Researcher: The target is a bacterial HD domain-containing protein: MATLERAIAIAAKAHEGQTDKAGEAYIIHPLRVMLRMTGSEERMAAVLHDAVEDSPITLDMLRNEGFPESVVRAVDALTKRANENYEAFVARAALDPIGRKVKLADLLENSDLSRLSSPSEKDMARVEKYRKAIDFLRRQPAEYLIAGGLSAD

The starting binder is a nanobody: EVQLVESGGGLVQPGGSLTLSCAASGFTFRNSHMAWYRQAPGKKRELVAGIYSGGSTNYMDSVKGRFTISRDNAKNSVYLQMNSLRAEDTAVYYCARNRRRYEDDVDGVASWGQGTLVTVSS

Folding the sequences together gives this model.
Amino acid sequence: MATLERAIAIAAKAHEGQTDKAGEAYIIHPLRVMLRMTGSEERMAAVLHDAVEDSPITLDMLRNEGFPESVVRAVDALTKRANENYEAFVARAALDPIGRKVKLADLLENSDLSRLSSPSEKDMARVEKYRKAIDFLRRQPAEYLIAGGLSAD
Amino acid sequence: EVQLVESGGGLVQPGGSLTLSCAASGFTFRNSHMAWYRQAPGKKRELVAGIYSGGSTNYMDSVKGRFTISRDNAKNSVYLQMNSLRAEDTAVYYCARNRRRYEDDVDGVASWGQGTLVTVSS
């Protein structure tokens, strides 16, 4: 079985040379999301949550490393698909128990404007989108199946 | 505009070799992770090999030891050296650019070339 340390090593390789909006090494973000988790599998999924989307790593490669299927399933749920609108993506992530927790933590980290000295209108619009997704994710599962039609009209 | 142009495909006998090339433009190549994928008839597209911006590589198990991915940042090019080709390597091969995650990117959409056909047949 793969370890948390192995998940961190894979994420570090996946994000090597990548930076965030503030110019910091991108790997810090998956690590911060990981530290919001309390379970081992939640931590593995959290640190890996962008690896498939942002690098040439596949879900099958994660299986071959020996990660539990719960972790691979969560990473899949957290990987946005082509032609999937944002609301559909958040709803799909929310259906996975680990995916829901990780996506909520991810949005809380991404909504923190304290690292920007002068947030733009684009930054404010992005944070408002994230706040709506956070509200959706905090609802009970039955409620978000109904709210899964978050006025997608 | 991102453009990825594959070349080097063709017909080869089992055990033979081919080198695929991908010319890239429209983005900062040296900062991007690049990959080769393939799609055989009736099958899903699958990763063959990846090369990270820092030069590290990964391979699907069935091609390890036979295929080598490389990059030339001065020429904005990615290569796939394919040796000891087998009938199951027959597929359309696609060059791909992985999206970097930052706030101005389109949500996770990879960029793909048109593909180049590799046929391994006796």

How does it sit?

Modeller: Numbering along each chain, without an antibody scheme, the binder's His33, Leu47, Tyr52 and Asn58 gather around target Pro56. In the binder's CDR3 loop, Asn98 lies against target Asp54 and Ser55, Arg101 forms salt bridges with target Asp50 and Asp54, and Glu103 pairs with target Lys21. Every structure and binding effect here comes from computation, not experiment.

Researcher: If Y59R, D104L and D107G are the only differences from this baseline, does binding stay the same?

Modeller: No, it is predicted to decrease. The original residues only graze target Met61, Lys122 and Lys80, respectively, and the mutant cannot be placed reliably, so the contacts leave the loss unexplained.

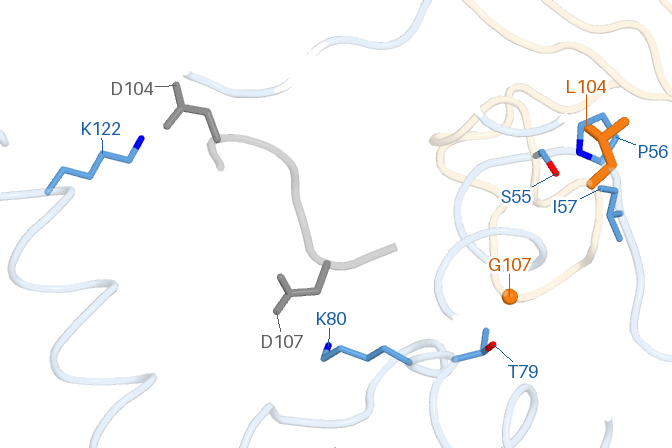
D107G and D104L on the earlier pose near target Lys80 and Lys122, with old side chains gray, new ones orange and target residues blue. Only one of the repeated predictions is pictured each time, with dashes for its possible hydrogen bonds; the text counts only contacts that most of the models share.

Researcher: With Y52R, R99A and Y102F, does the binder become less sticky?

Modeller: Yes, less sticky in the prediction, with no dependable pose. Binder Tyr52 in CDR2 rests against target Lys13, Ala14 and Pro56, while the other two residues hardly engage. Arginine might be repelled by that lysine, but its effect is not isolated.

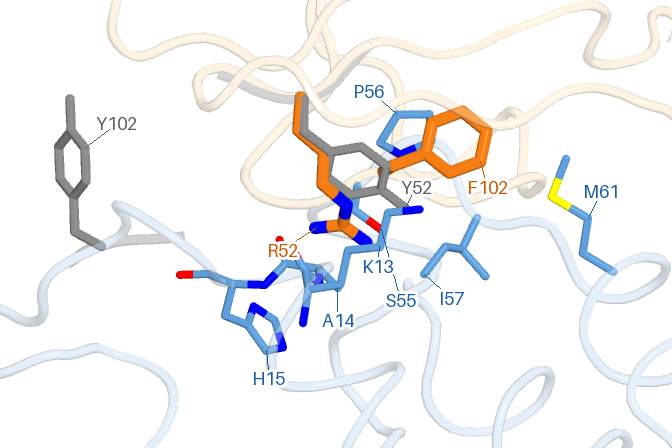
Y52R and Y102F on the earlier pose, with target Lys13, Ala14 and Pro56.

Researcher: Does it bind better or worse after Y52L, T57V and N58P?

Modeller: Neither; predicted binding is similar, so the baseline stays. Binder Leu52 still meets target Lys13 and Pro56, and Val57 gives up only a marginal contact. Binder Pro58 keeps target Met61 but loses the hydrogen bond to the Pro56 backbone. Nonpolar packing may suffice here.

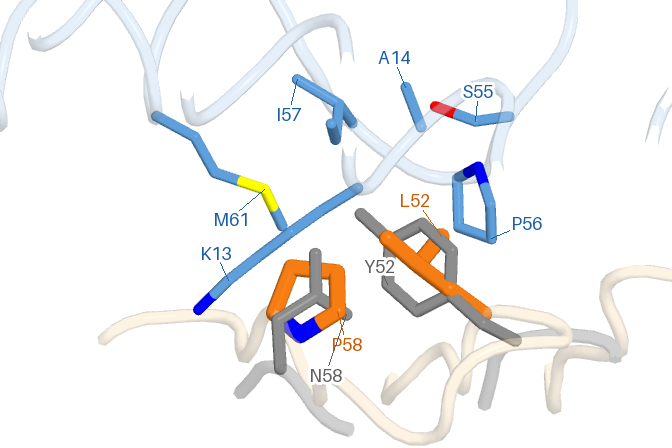
Y52L and N58P beside target Lys13, Pro56 and Met61.

Researcher: Is N98L with D105S and D107G a gain-of-affinity combination?

Modeller: No, it reduces predicted affinity and leaves the pose uncertain. Binder Asn98 hydrogen-bonds to the backbone of target Ser55, which a leucine side chain cannot do. The two aspartates make little or no contact, though they may share the blame.

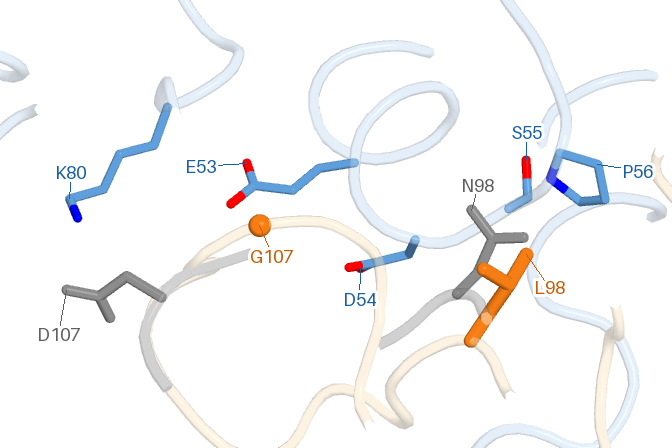
N98L and D107G with target Asp54, Ser55 and Lys80.

Researcher: How does R101L alter the interaction?

Modeller: The modelled interaction is diminished. Binder Arg101 lies against target Tyr26 and pairs with Asp50 and Asp54. The mutant has no reliable pose, but leucine cannot form salt bridges, so this acidic patch probably needs a positive partner.

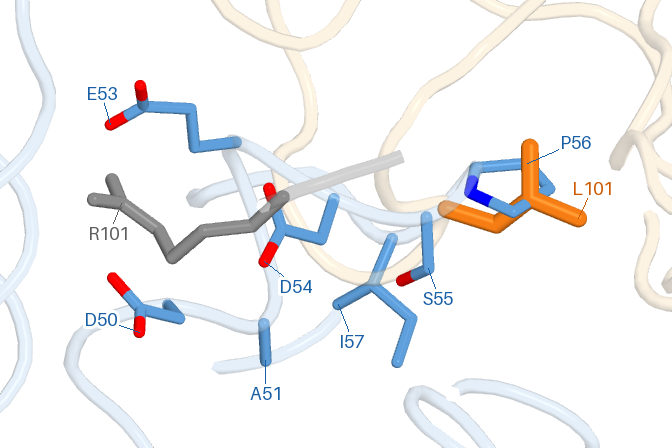
R101L on the earlier pose, with target Asp50 and Asp54.

Researcher: Would binding hold steady with only N98L, E103R and D107G?

Modeller: No, it is expected to fall. E103R turns the binder's acidic partner for target Lys21 into a like charge. Repulsion is plausible, but the pose is unresolved, and the other two mutations also appear in an earlier losing mutant.

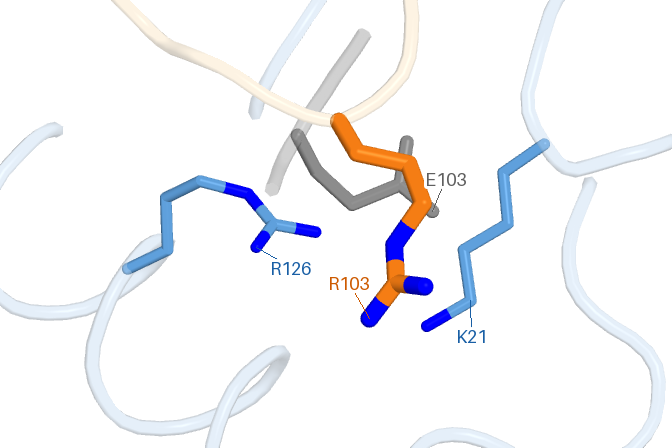
E103R with target Lys21 and Arg126.

Researcher: Do M34V, A35Y and D104W make the binder less sticky?

Modeller: Yes, by prediction. Binder Met34 and Ala35 in CDR1 just brush target Pro56, as Asp104 does target Lys122. The two added aromatics may be hard to accommodate, but without a trustworthy pose the cause stays open.

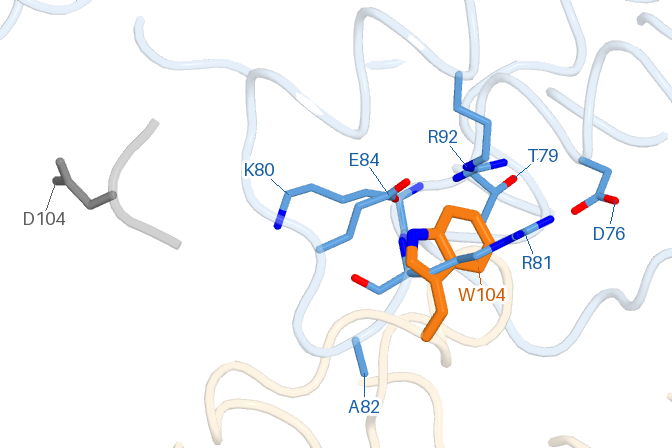
D104W on the earlier pose, near target Thr79, Lys80 and Arg81.

Researcher: Is binding better or worse after N98Y?

Modeller: Far better, as modelled, and this mutant becomes the baseline. Binder Tyr98 gives up the hydrogen bond to target Ser55 but lies across Asp54, Ser55 and now Pro56. The broad ring probably covers this stretch more fully. Elsewhere, binder Asp104 gains a salt bridge to target Lys21, while binder Asp107 comes near the like charge of target Glu53.

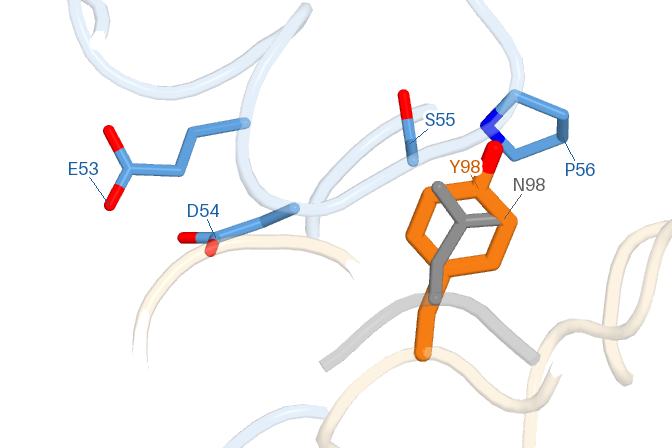
N98Y beside target Asp54, Ser55 and Pro56.

Researcher: Do N58D, R99Y and D105N raise affinity?

Modeller: No, computed affinity is about unchanged, so they are not kept. Binder Asp58 trades the hydrogen bond to target Pro56 for a salt bridge with Lys13. However, binder Arg99's bridge to target Asp54 disappears, as does binder Asp104's to target Lys21, and Asn105 makes no lasting contact. Gains and losses may cancel.

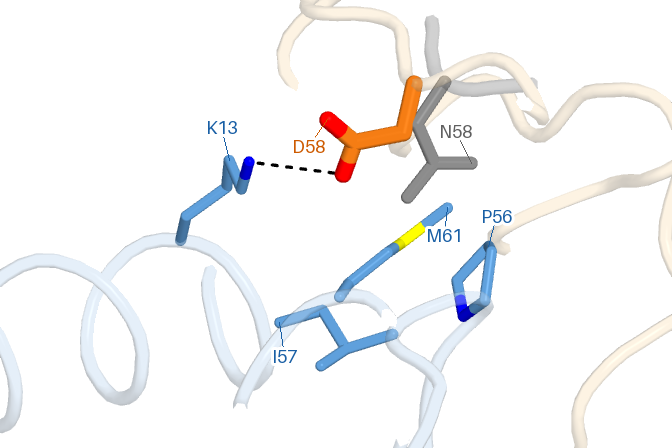
N58D with target Lys13, Pro56 and Met61.

Researcher: State how N58L, D104E and G108E alter the interaction.

Modeller: It is greatly diminished in the model. Binder Leu58 touches target Pro56 and Met61 without the hydrogen bond. Binder Asp104's salt bridges to target Lys21 and Arg126 vanish, and neither new glutamate finds a steady partner. Binder Asp107 also loses its bridge to target Lys80. These polar losses may add up.

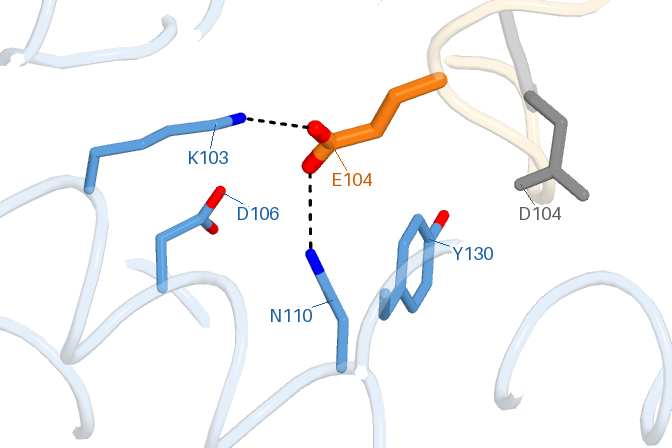
D104E with the old binder laid onto the new pose, near target Lys103, Asp106 and Tyr130.

Researcher: If D107S is the only difference from the baseline, does binding remain the same?

Modeller: Yes, it is predicted to stay about level, and the baseline stands. Serine removes the binder's like charge near target Glu53, but also the salt bridge to target Lys80, and binder Asp104 loses its bridge to target Lys21. Less repulsion may offset less attraction.

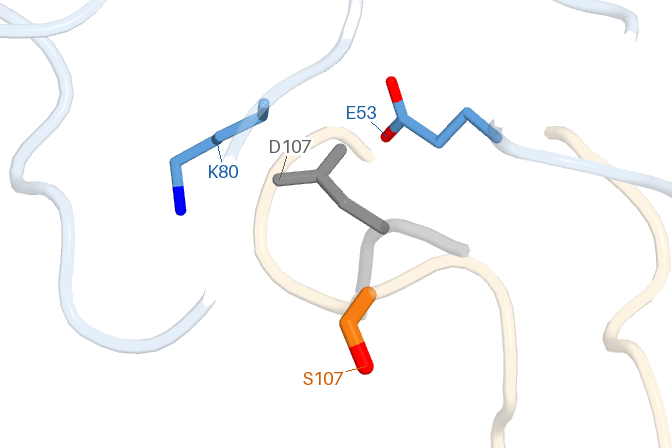
D107S with target Glu53 and Lys80.

Researcher: With Y102P, V106Y and D107S together, is the binder less sticky?

Modeller: No, it is predicted to be stickier, and all three enter the baseline. Binder Ser107 now hydrogen-bonds to target Glu53. Binder Pro102 only skims target Thr19, Asp20 and Lys21, where tyrosine leaned on the lysine, and position 106 has no steady contact before or after. Proline may favorably stiffen CDR3, but no single mutation earns the credit, and D107S alone is neutral.

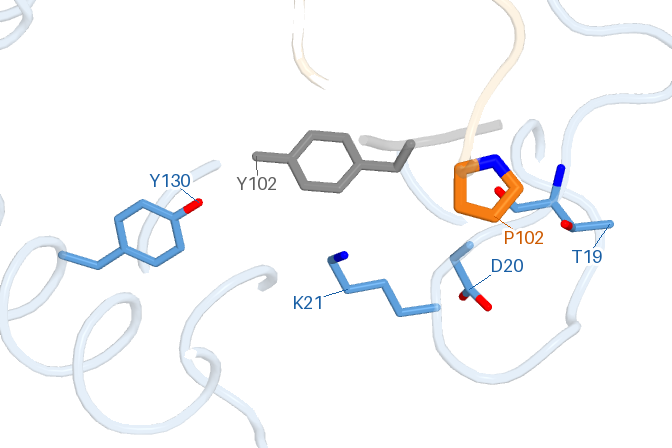
Y102P beside target Thr19, Asp20 and Lys21.

Researcher: Would it bind better or worse after H33R, Y98H and R100Q?

Modeller: Far worse, the prediction suggests, with no clear pose. Binder His33 and Arg100 hydrogen-bond to the target backbone at Ala14 and Gly17, respectively, and binder Tyr98 covers target Asp54 through Pro56. All three contacts are altered at once, so their shares cannot be separated.

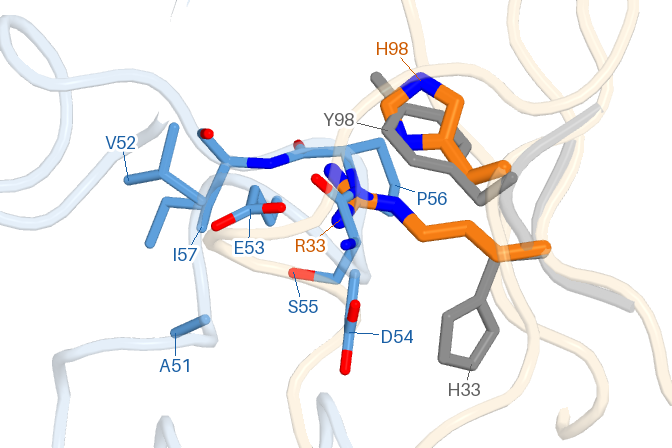
H33R and Y98H on the earlier pose, with target Asp54, Ser55 and Pro56.

Researcher: Is Y98L with P102W and S107G a gain in affinity?

Modeller: No, predicted affinity drops sharply. The binder loses its ring at 98, the proline's constraint and the hydroxyl suited to target Glu53. Any of these could matter, and the mutant's placement is too uncertain to tell.

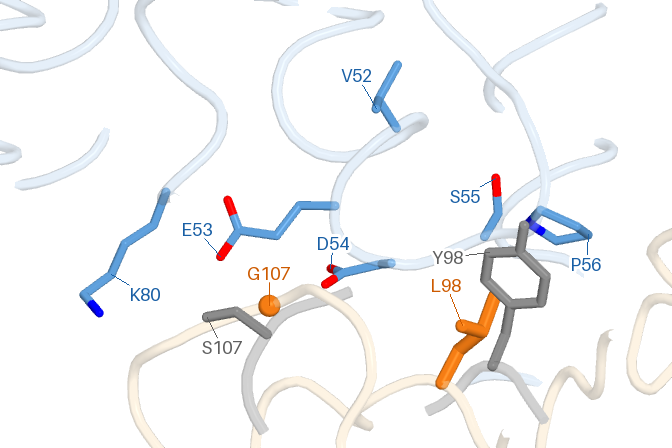
Y98L and S107G with target Glu53, Asp54 and Pro56.

Researcher: What does Y98L alone do to the interaction?

Modeller: It greatly weakens the computed interaction, leaving no convincing pose. Hydrophobicity alone seems insufficient against target Asp54, Ser55 and Pro56. Since tyrosine outperforms both leucine and asparagine, its broad, flat side chain probably suits this surface.

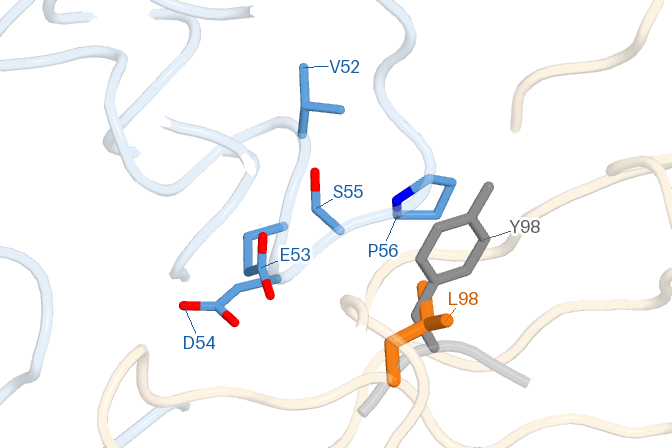
Y98L beside target Asp54, Ser55 and Pro56.

Researcher: Does binding stay the same with Y52D, Y59M and R101Y?

Modeller: No, it is expected to fall steeply, and the pose is unsettled. Binder Arg101 now contacts target Gln18, Thr19 and Tyr26 as well as Asp50 and Asp54, and tyrosine cannot replace its charge. Y52D also removes the binder's ring from target Lys13 and Pro56, whereas binder Tyr59 is peripheral. The R101L result makes the lost arginine a likely contributor.

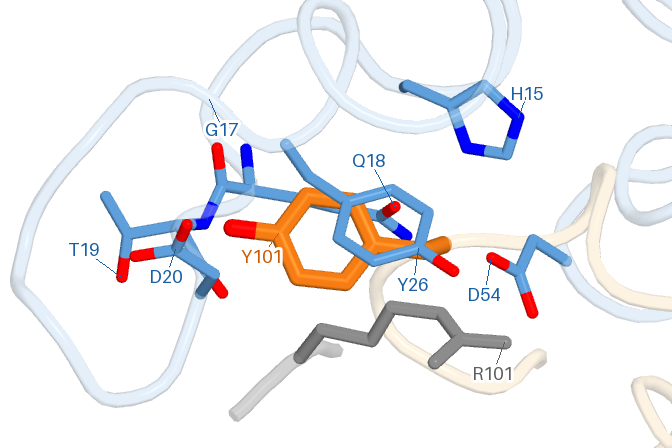
R101Y on the earlier pose, with target Gln18, Thr19, Tyr26 and Asp54.

Researcher: Does S32Y make the binder less sticky?

Modeller: No, it is about equally sticky in the model, and is not kept. Neither serine nor tyrosine at this CDR1 position holds a contact with the target, so the ring presumably adds little.

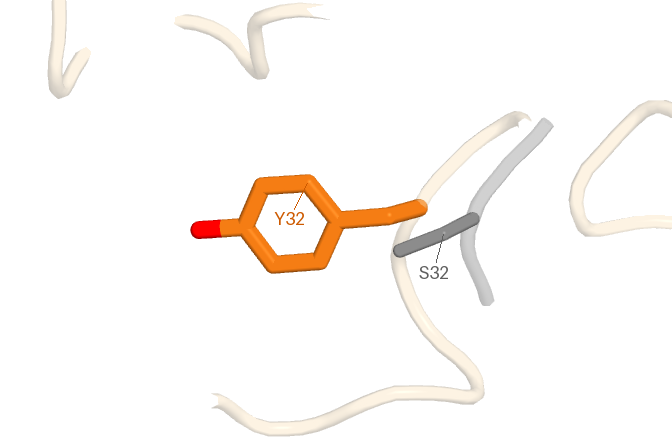
S32Y, with no target residue close enough to draw.

Researcher: Is binding better or worse after G50F?

Modeller: Far worse, according to the prediction. Binder Gly50 in CDR2 scarcely reaches target Pro56. Phenylalanine presses against it, but the pose shifts: binder His33 leaves target Ser55 and Pro56, and binder Leu47 leaves target Thr58. New contacts with target Glu16, Gln18 and Thr19 apparently fail to compensate. Glycine probably leaves room for a close fit.

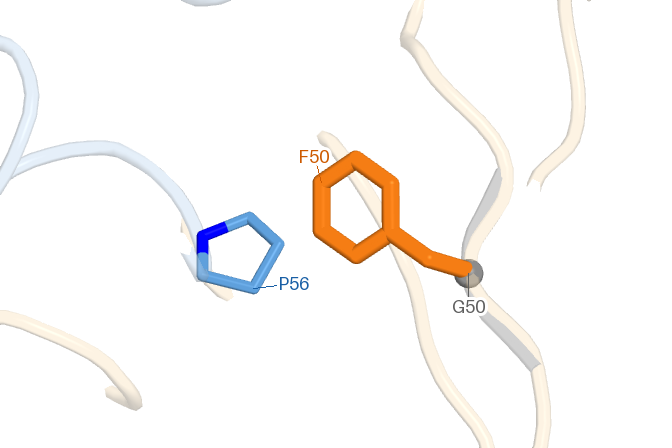
G50F beside target Pro56, with the old binder laid onto the new pose.

Researcher: Which design is best overall?

Modeller: The one carrying N98Y, Y102P, V106Y and D107S. It is predicted to bind far better than the start, with moderate confidence in its interface: EVQLVESGGGLVQPGGSLTLSCAASGFTFRNSHMAWYRQAPGKKRELVAGIYSGGSTNYMDSVKGRFTISRDNAKNSVYLQMNSLRAEDTAVYYCARYRRRPEDDYSGVASWGQGTLVTVSS

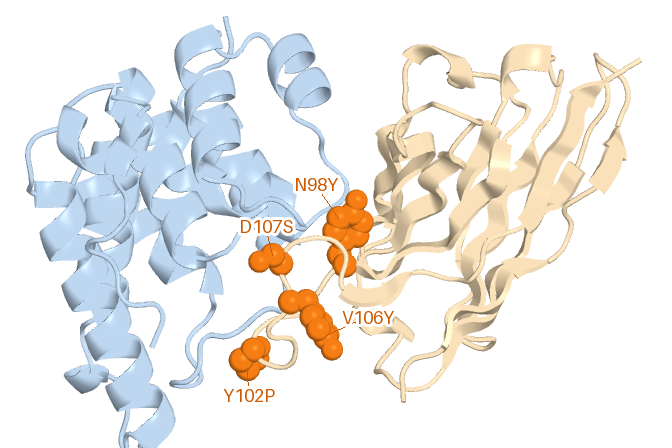
The final complex, with the target pale blue, the binder pale orange and the mutated side chains as orange spheres.

Researcher: What does this target want from a binder?

Modeller: The predictions favor tyrosine at binder position 98, across target Asp54, Ser55 and Pro56, and arginine at 101, paired with target Asp50 and Asp54. Single mutations support both. Less directly supported are binder Arg99, bridging target Glu53 and Asp54, binder Arg100, bonding to target Gly17, and the binder's Pro102, Tyr106 and Ser107 as a set.

Around target Pro56, they favor keeping the binder's His33, Leu47 and tiny Gly50. In the combinations tried, binder position 52 tolerates leucine in place of tyrosine, and 58 tolerates proline or aspartate. They disfavor leucine at 98 or 101 and a bulky ring at 50. Charge at 52 and charge reversal at 103 also look risky, though neither is tested alone.